# Designing a nanobody against an arrestin-like protein

The target is an arrestin-like N-terminal domain-containing protein from Thermoplasmata.

Target sequence: MGLFGAQKIVLNLERYDYKPGDTIKGTVTLQLKKPINARRLEVGLIGRKIQQQSGIRVGMSSSPYKSGYQKTTEYRTIYDFRIPLGVEQEYLAGLFPFKIKIPTTILQGEVLPEGGVAADVNVPKALGGVPSRIEWMIVARLDVPLKLDVSASQKIALS

Starting nanobody, numbered sequentially rather than by an antibody scheme: QVQLQESGGGLVQAGGSLRLSCAASGSTSDIDAMGWYRQAPGKEREQVAGITDSGTKFYADSVKGRFTISRDNDTVYLQMNSLKPEDTAVYYCAAMFNYFSSAEGNKTYWGQGTQVTVSS

Co-folded model of the target and the binder:
């Protein structure tokens, strides 16, 4: 159970550790305080590559006051597969089961260049890049026009 | 294809009880969830209760503590206790199927509905 009152959409998974080829099974539960008109309810498997560029002498950091160690974090979506759970309608409350099949090839994705071009302009190569990692998550989202979306996410392990 | 047949509706006085049944027939082996929706005159259809194939249950706040959903094979039941006039609606059984990879997403099949009327 997460924070009371802060959750308007609840995402539950049967488990949190997966391998390529597995099926992710879970539910999205809505318990809104007031009805919301939304274009759809969706759930998706999202993979983001996270790379931190570290440097002692400051690269493209926005801070002018530093001396010593700095980090610049880059995020890149490398996998984004979403399915609709509900069409355009007024949403208030409901239970929405889902299944998402993880492709057997999902971990054979592209390797992105370390450090990125813009982040490396002023950073010495002798400092090297920090190893990149992929953060995997399930995201449920109520797509609300002209407003912040109502969403929930859950990290998963995929190895 | 799935066909859903509701039964158990009717007229009841406030404070009373009714038990709805919904029998699913046809290609039922892959039903991922079943549930009950209701629609009152002039209002949108709303889900009031649901149950997954793993037994996870859902209740809307408006009925929590008064309604109980249960399932026996391909039949789902809704026990409705302490009924109020605002529970008056057509109640629809629904069966949901998940599809893995298509833009179709969930597929929902509906029954024809059964009237519940709660008098003051």
């Amino acid at each position: 159970m997460g924070l009371f009152g802060a959750q308007k959409i609840v995402l539950n998974l049967e488990r949190y550790d997966y391998k390529p080829g597995d099926t992710i099974k879970g539910t999205v539960t809505l318990q809104l305080k007031k009805p919301i008109n939304a274009r759809r309810l969706e759930v998706g498997l999202i993979g983001r590559k996270i790379q931190q560029q570290s440097g002692i002498r400051v690269g493209m950091s926005s801070s002018p006051y530093k001396s010593g160690y700095q980090k610049t974090t880059e995020y890149r979506t490398i996998y984004d597969f979403r399915i609709p759970l509900g069409v355009e309608q007024e949403y208030l409350a409901g239970l929405f089961p889902f299944k998402i099949k993880i492709p057997t090839t999902i971990l054979q994705g592209e390797v992105l260049p370390e450090g990125g071009v813009a982040a490396d302009v002023n950073v010495p190569k002798a400092l090297g890049g920090v190893p990149s990692r992929i953060e995997w998550m399930i995201v449920a989202r109520l797509d609300v026009p002209l407003k912040l979306d109502v969403s929930a996410s859950q990290k998963i392990a995929l190895s | 294809q799935v066909q859903l047949q509701e039964s158990g509706g009717g007229l009841v006085q406030a404070g009373g009880s009714l038990r709805l049944s919904c029998a699913a027939s046809g290609s039922t082996s892959d039903i991922d969830a079943m549930g009950w929706y209701r629609q009152a005159p002039g209002k949108e259809r709303e889900q009031v209760a649901g149950i997954t194939d793993s037994g996870t249950k859902f209740y809307a706040d408006s009925v929590k503590g008064r309604f109980t959903i249960s399932r026996d094979n391909d039949t789902v039941y809704l026990q409705m206790n302490s009924l109020k006039p605002e529970d008056t609606a057509v109640y629809y059984c629904a069966a949901m199927f998940n599809y893995f990879s298509s833009a179709e997403g969930n597929k929902t099949y509906w029954g024809q509905g059964t009237q519940v009327t709660v008098s003051s």

Every structure here, and every verdict on whether binding rises, falls or holds, is computed rather than measured.

## The CDR3 loop

Is G105K expected to enhance or reduce affinity relative to the starting design, our first incumbent?

Prediction: It is expected to reduce it. The binder's Gly105 only grazes target Pro84, and the lysine finds no lasting partner. Next door, binder Asn106 loses its hydrogen bond to the backbone of target Pro97. Glycine allows backbone shapes that other residues resist, so the substitution may disturb the loop while offering nothing in return. Gly105 stays.

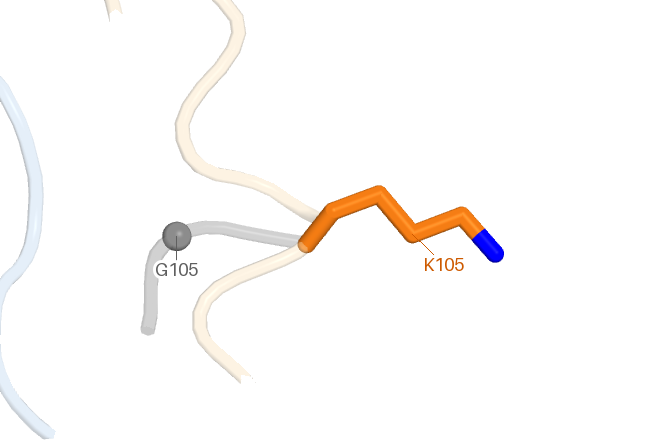
G105K with the old binder laid onto the new pose, the old residue gray and the new orange; target residues, blue in close-ups, are too distant to appear here. Throughout, dashed lines are the polar contacts of just the one model drawn; the description keeps to bonds found in a majority of the models.

Does the N98F candidate gain or lose affinity compared with the incumbent?

Prediction: It loses affinity. Binder Asn98 hydrogen-bonds to the backbone of target Pro97 and rests against the target's Pro97, Phe98 and Lys99. The new ring still meets target Pro97 and Phe98 and reaches Leu85, but gives up Lys99 and the hydrogen bond. Binder Asp32 also slips off Pro97. Extra hydrophobic surface apparently cannot replace a well-placed amide, and Asn98 is kept.

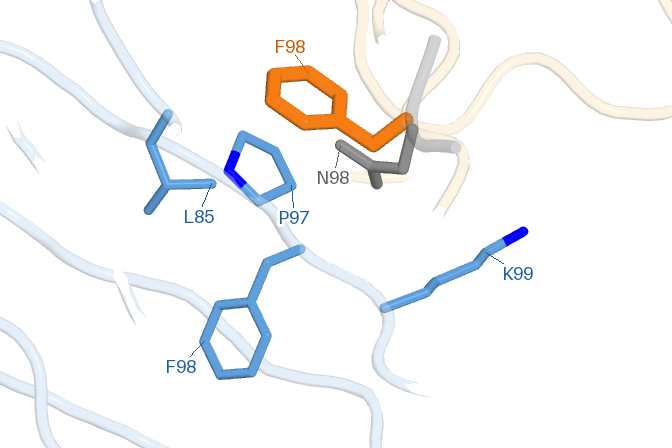
N98F beside target Leu85, Pro97, Phe98 and Lys99.

Could S101K boost binding to the target?

Prediction: No, it likely reduces binding. Binder Ser101 has no stable contact with the target, and the modelling gives no reliable placement for the lysine, so contacts cannot explain the loss. The incumbent keeps its serine.

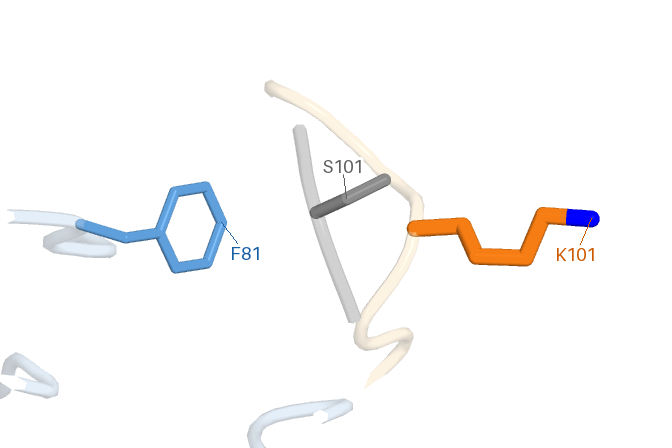
S101K shown with target Phe81.

Does S102N leave binding increased, decreased or unchanged?

Prediction: Essentially unchanged. Binder Ser102 brushes target Ile83 and Pro84, whereas the asparagine settles against nothing. Binder Phe100 also loses its contact with target Lys101. These contacts seem to carry little weight, and the incumbent stands.

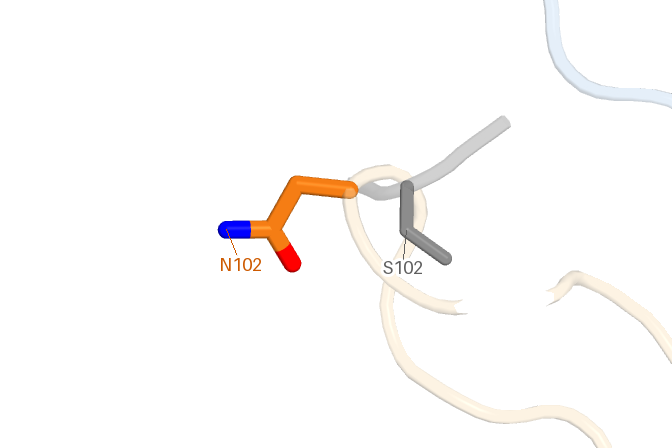
S102N, with no target residue near enough to draw.

With F100V, is binding to the target tightened or loosened?

Prediction: Tightened, by the look of it. Binder Phe100 lies against target Thr23, Lys99 and Lys101, while valine meets only Lys99. Shedding contacts does not itself explain a gain, but a bulky aromatic ring may sit awkwardly among these polar, charged side chains, where a smaller residue fits more easily. This candidate becomes the incumbent, and F100V is carried forward.

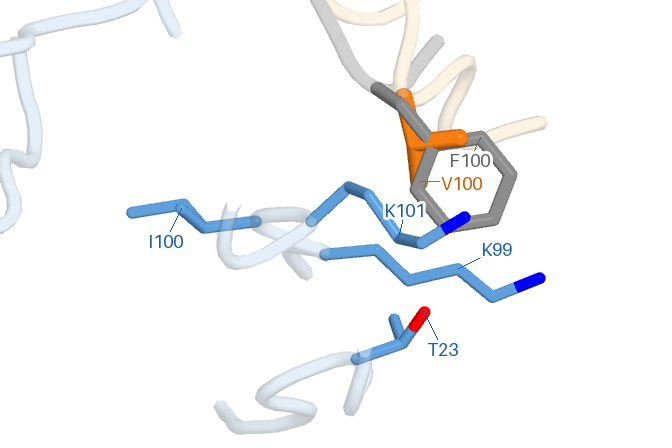
F100V with target Thr23, Lys99, Ile100 and Lys101.

## CDR2 and the far end of CDR3

Is it true or false that F58W changes binding very little compared with the incumbent?

Prediction: True. In the binder's CDR2, Phe58 covers target Thr29, Ala93, Gly94 and Leu95, and tryptophan covers the same residues. Alanine and glycine leave room on the face of a strand for a flat ring, and either ring appears to serve. With nothing gained, Phe58 remains.

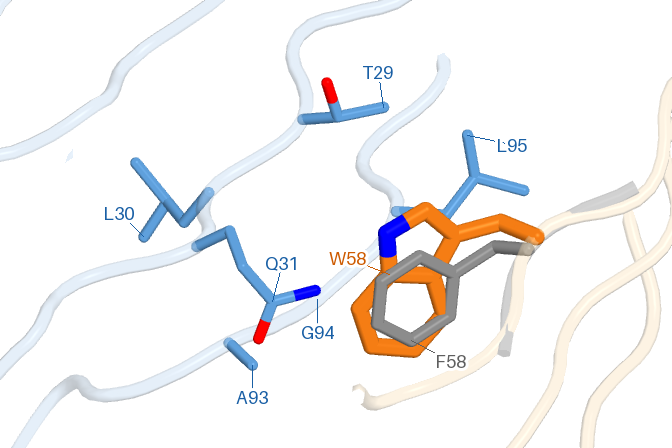
F58W with target Thr29, Leu30, Gln31, Ala93, Gly94 and Leu95.

Should we expect N106L to be affinity-enhancing or affinity-reducing?

Prediction: Strongly enhancing. In CDR3, binder Asn106 offers a hydrogen bond to the backbone of target Pro97. Leucine instead nestles against target Leu85, Phe96 and Pro97, and its own backbone hydrogen-bonds to that of target Pro84. Binder Ala103 also comes to rest on target Phe81, although binder Asn98 gives up its packing against Pro97 and a hydrogen bond to the backbone of target Phe98.

The likely reason for the gain is that this patch is hydrophobic, and leucine shields it from water better than a polar amide can. N106L joins F100V in the new incumbent.

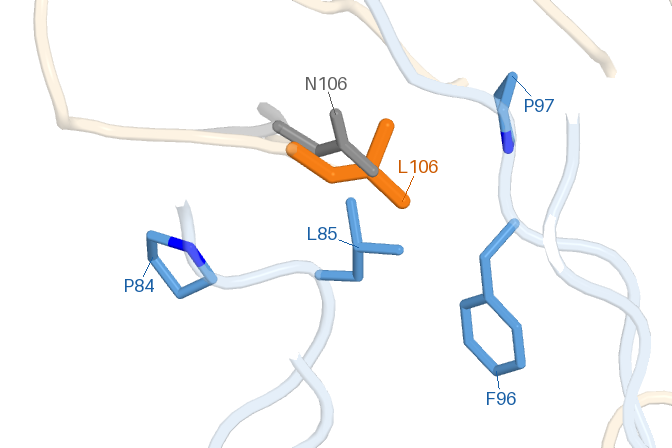
N106L with target Pro84, Leu85, Phe96 and Pro97.

Against this incumbent, does the L106R candidate gain or lose affinity?

Prediction: It loses a great deal. Arginine still touches target Phe96 and hydrogen-bonds to the backbone of Leu85, but it lacks leucine's packing against Leu85 and Pro97 and the backbone bond to Pro84. Elsewhere, binder Ala103 leaves target Phe81, binder Glu44 leaves target Glu90, and binder Asp53 comes near the like-charged target Glu14. A charged group probably suits this nonpolar patch poorly and shifts the whole pose. Leu106 is retained.

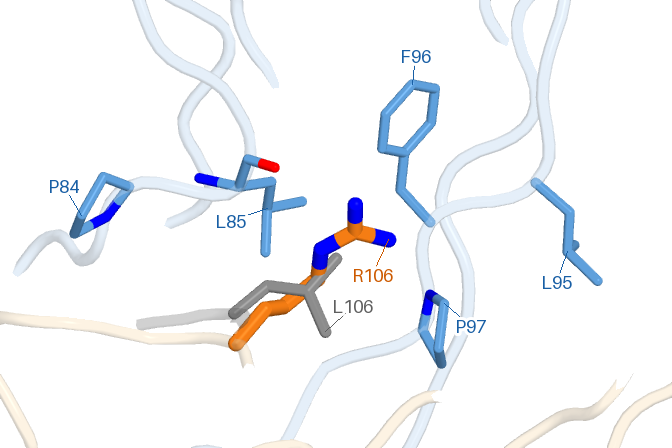
L106R with target Pro84, Leu85, Leu95, Phe96 and Pro97.

Could T56V strengthen the binder's hold on the target?

Prediction: No, binding likely stays level. Binder Thr56, in CDR2, only skims target Leu95, and so does the similarly shaped valine. Exchanging a hydroxyl for a methyl presumably earns little when so little of the side chain meets the target. Thr56 stays.

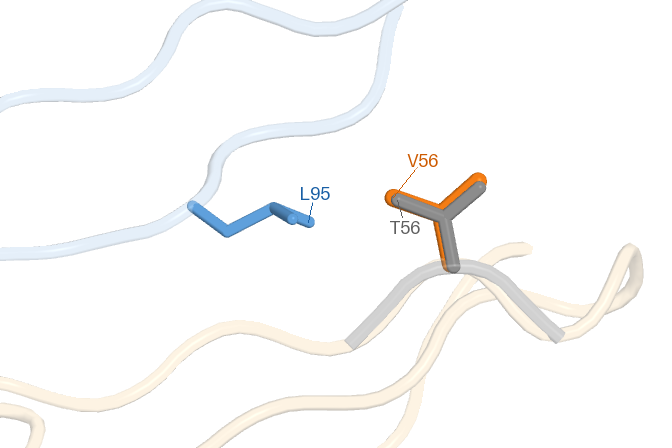
T56V beside target Leu95.

## The middle of CDR3 and the aromatic residues of CDR2

How should we classify binding after S101N: increased, decreased or unchanged?

Prediction: Unchanged, or nearly so. Neither serine nor asparagine at binder position 101 engages the target steadily. Nearby, binder Val100 picks up target Lys101 while binder Ala103 lets go of target Phe81. Since a neutral polar replacement is tolerated, the earlier trouble with lysine may lie in its charge or length. The incumbent holds.

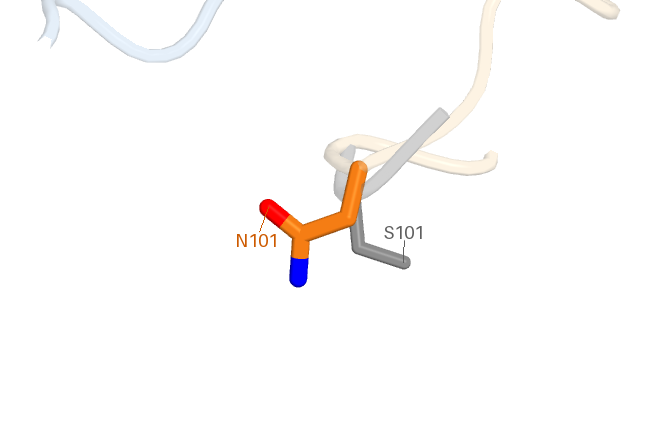
S101N, with no target residue within drawing range.

Does Y59T tighten or loosen binding?

Prediction: Seemingly neither. Binder Tyr59 hydrogen-bonds to target Gln31 through its backbone, and threonine preserves that bond. A main-chain interaction can survive a large change of side chain, which probably explains why the ring is not missed. The substitution is not adopted.

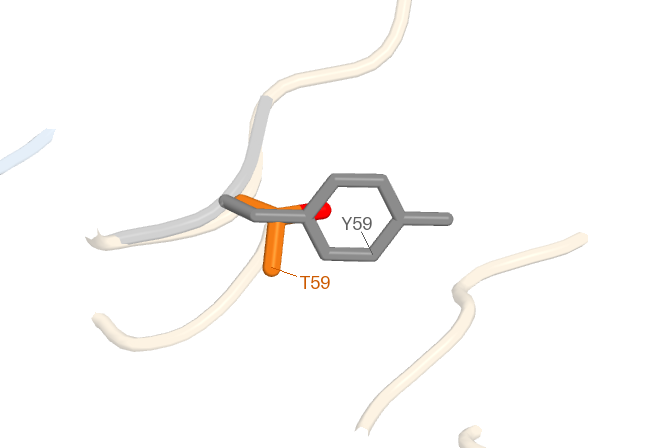
Y59T, with no target residue close enough to be shown.

True or false: S102G makes very little difference to binding?

Prediction: True. In the present incumbent, binder Ser102 makes only glancing contact with target Phe81, and glycine does likewise. Together with the asparagine result, this suggests that the side chain here contributes little. Ser102 remains.

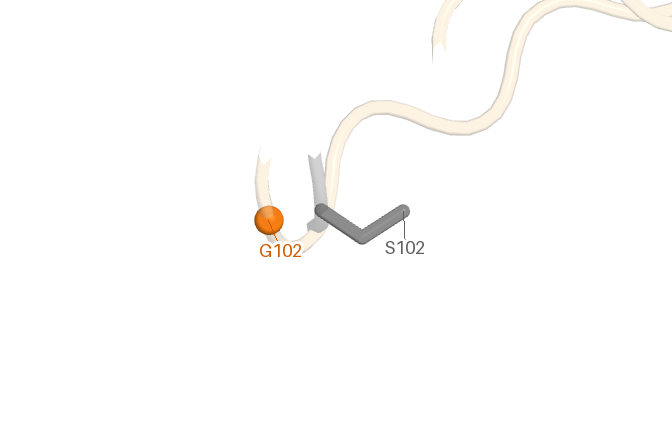
S102G, with no target residue near enough to include.

Is V100A expected to raise or lower affinity?

Prediction: It is expected to do neither. Like valine, alanine at binder position 100 sits against target Lys99, and it adds a backbone-to-backbone hydrogen bond with target Lys101, to no clear net benefit. Valine outperforms phenylalanine and alanine matches valine, so the earlier gain plausibly comes from removing bulk. Val100 stays in the incumbent.

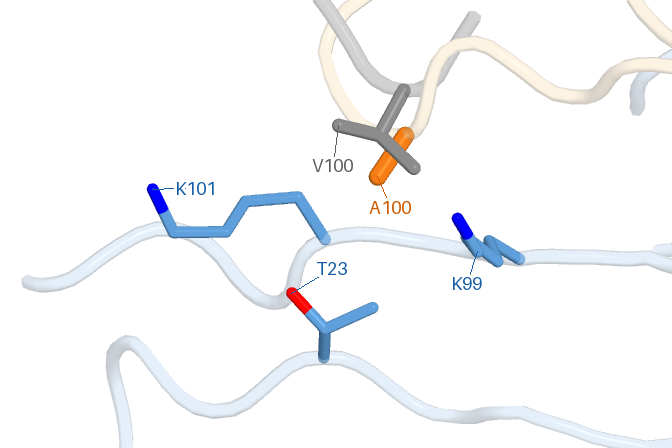
V100A with target Thr23, Lys99 and Lys101.

Does the F58V candidate gain affinity over the incumbent, or lose it?

Prediction: It loses affinity, by a wide margin. In the incumbent, binder Phe58 spans target Thr29, Gln31, Ala93, Gly94 and Leu95, whereas valine reaches only Thr29 and Leu95. The binder's framework suffers too, as Asp61 loses its hydrogen bonding to target Gln31 and Glu44 parts from target Glu90.

Since tryptophan is tolerated and valine is not, hydrophobicity alone seems insufficient, and this surface appears to need a broad, flat side chain. Phe58 is kept.

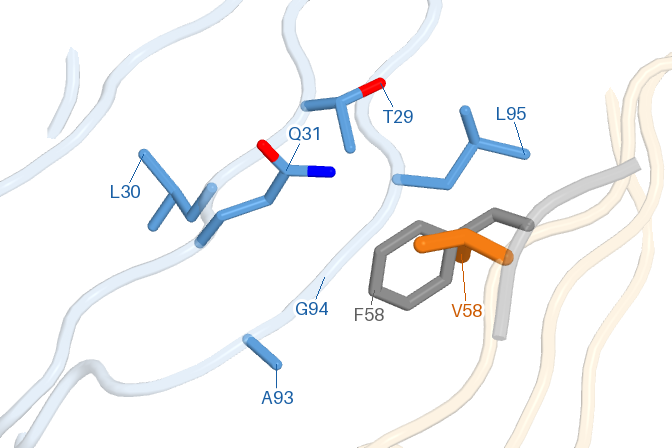
F58V with target Thr29, Leu30, Gln31, Ala93, Gly94 and Leu95.

## Around the target's Leu85 and Gln31

Could L106A boost binding?

Prediction: No, it likely reduces binding sharply. Where binder Leu106 fits against target Leu85, Phe96 and Pro97, alanine scarcely reaches Pro84 and Leu85, and the backbone bond to Pro84 disappears. Binder Asn98 also loses target Lys99, and binder Ala103 loses target Phe81. Alanine is nonpolar but probably too short to cover the patch and hold the loop in place. The incumbent keeps its leucine.

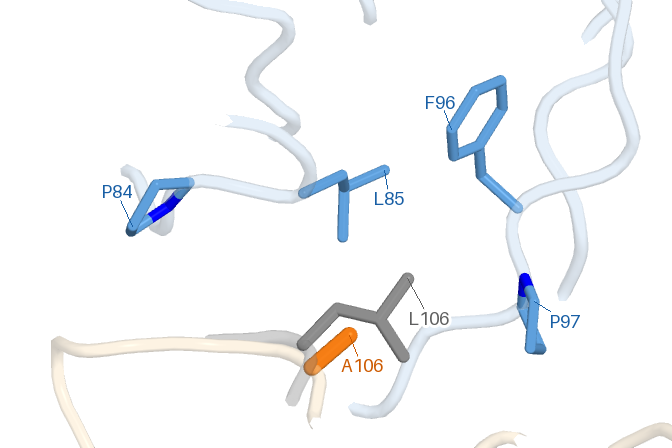
L106A with target Pro84, Leu85, Phe96 and Pro97.

Is binding increased, decreased or unchanged by Y59F?

Prediction: About unchanged. Removing the hydroxyl from binder Tyr59 leaves its backbone hydrogen bond to target Gln31 intact, just as threonine does. Adjacent aromatic residues can thus have quite different roles: the ring seems important at binder position 58 and dispensable at 59. Tyr59 stays.

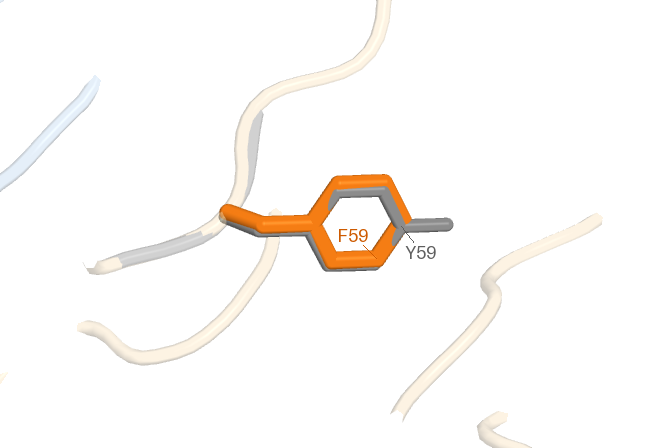
Y59F, with no target residue close enough to appear.

With L106K, does binding become tighter or looser?

Prediction: Much looser, by the look of it. Lysine only brushes target Leu85 and Phe96, without the close fit of binder Leu106 or its backbone bond to target Pro84. Binder Asn98 loses target Lys99, binder Asp61 loses its backbone bond to target Gln31, and binder Glu44 trades packing against target Glu90 for a like-charge approach. As with arginine, a long chain with a charged tip seems a poor stand-in for leucine. The incumbent stands.

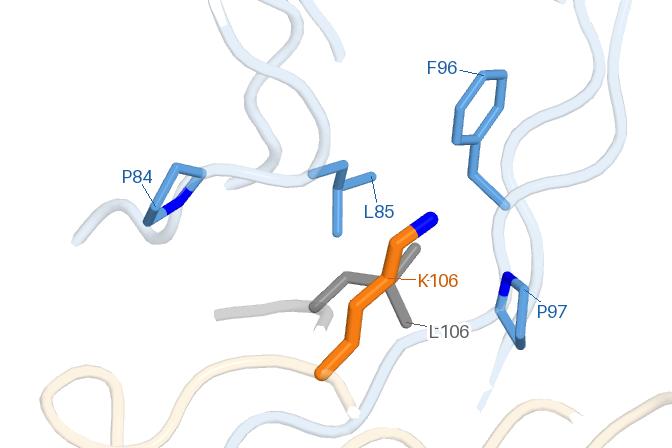
L106K with target Pro84, Leu85, Phe96 and Pro97.

## The interface as a whole

The best design overall is F100V/N106L. It is predicted to bind far better than the starting nanobody, and its interface is modelled with confidence.

Final sequence: QVQLQESGGGLVQAGGSLRLSCAASGSTSDIDAMGWYRQAPGKEREQVAGITDSGTKFYADSVKGRFTISRDNDTVYLQMNSLKPEDTAVYYCAAMFNYVSSAEGLKTYWGQGTQVTVSS

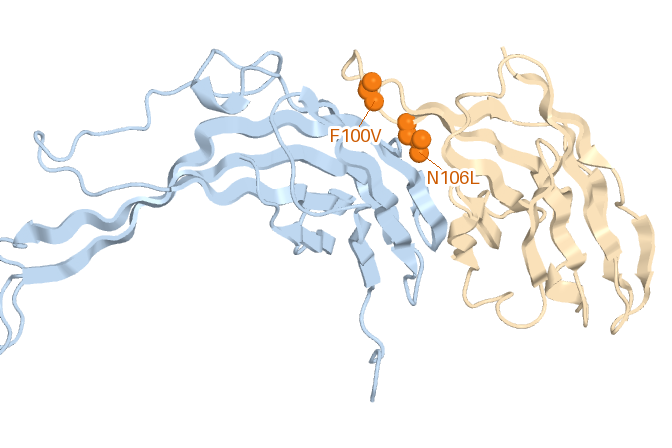
The whole final complex, with the target pale blue, the binder pale orange and the F100V/N106L side chains as orange spheres.

What, then, does this target want from a binder? The predictions favor two hydrophobic anchors on its strands. One is leucine at binder position 106, against target Leu85, Phe96 and Pro97. The other is an aromatic ring at binder position 58, phenylalanine or tryptophan, across target Thr29 and Ala93 to Leu95. They also favor asparagine at binder position 98, bonded to the target backbone, and a small side chain, valine or alanine, at position 100 beside target Lys99.

In the model, binder Asp32 and Asp53 form salt bridges with target Lys99 and Lys25, respectively, while binder Gln47 and Asp61 hydrogen-bond to the target's Leu95 backbone and Gln31. No candidate substitutes these residues, so their worth is untested. Binder positions 56, 59 and 102 accept the substitutions tried without benefit.

On the binder, the predictions argue against lysine at 101 or 105, phenylalanine at 98 or 100, and above all a small side chain at 58 or a polar, charged or very short one at 106.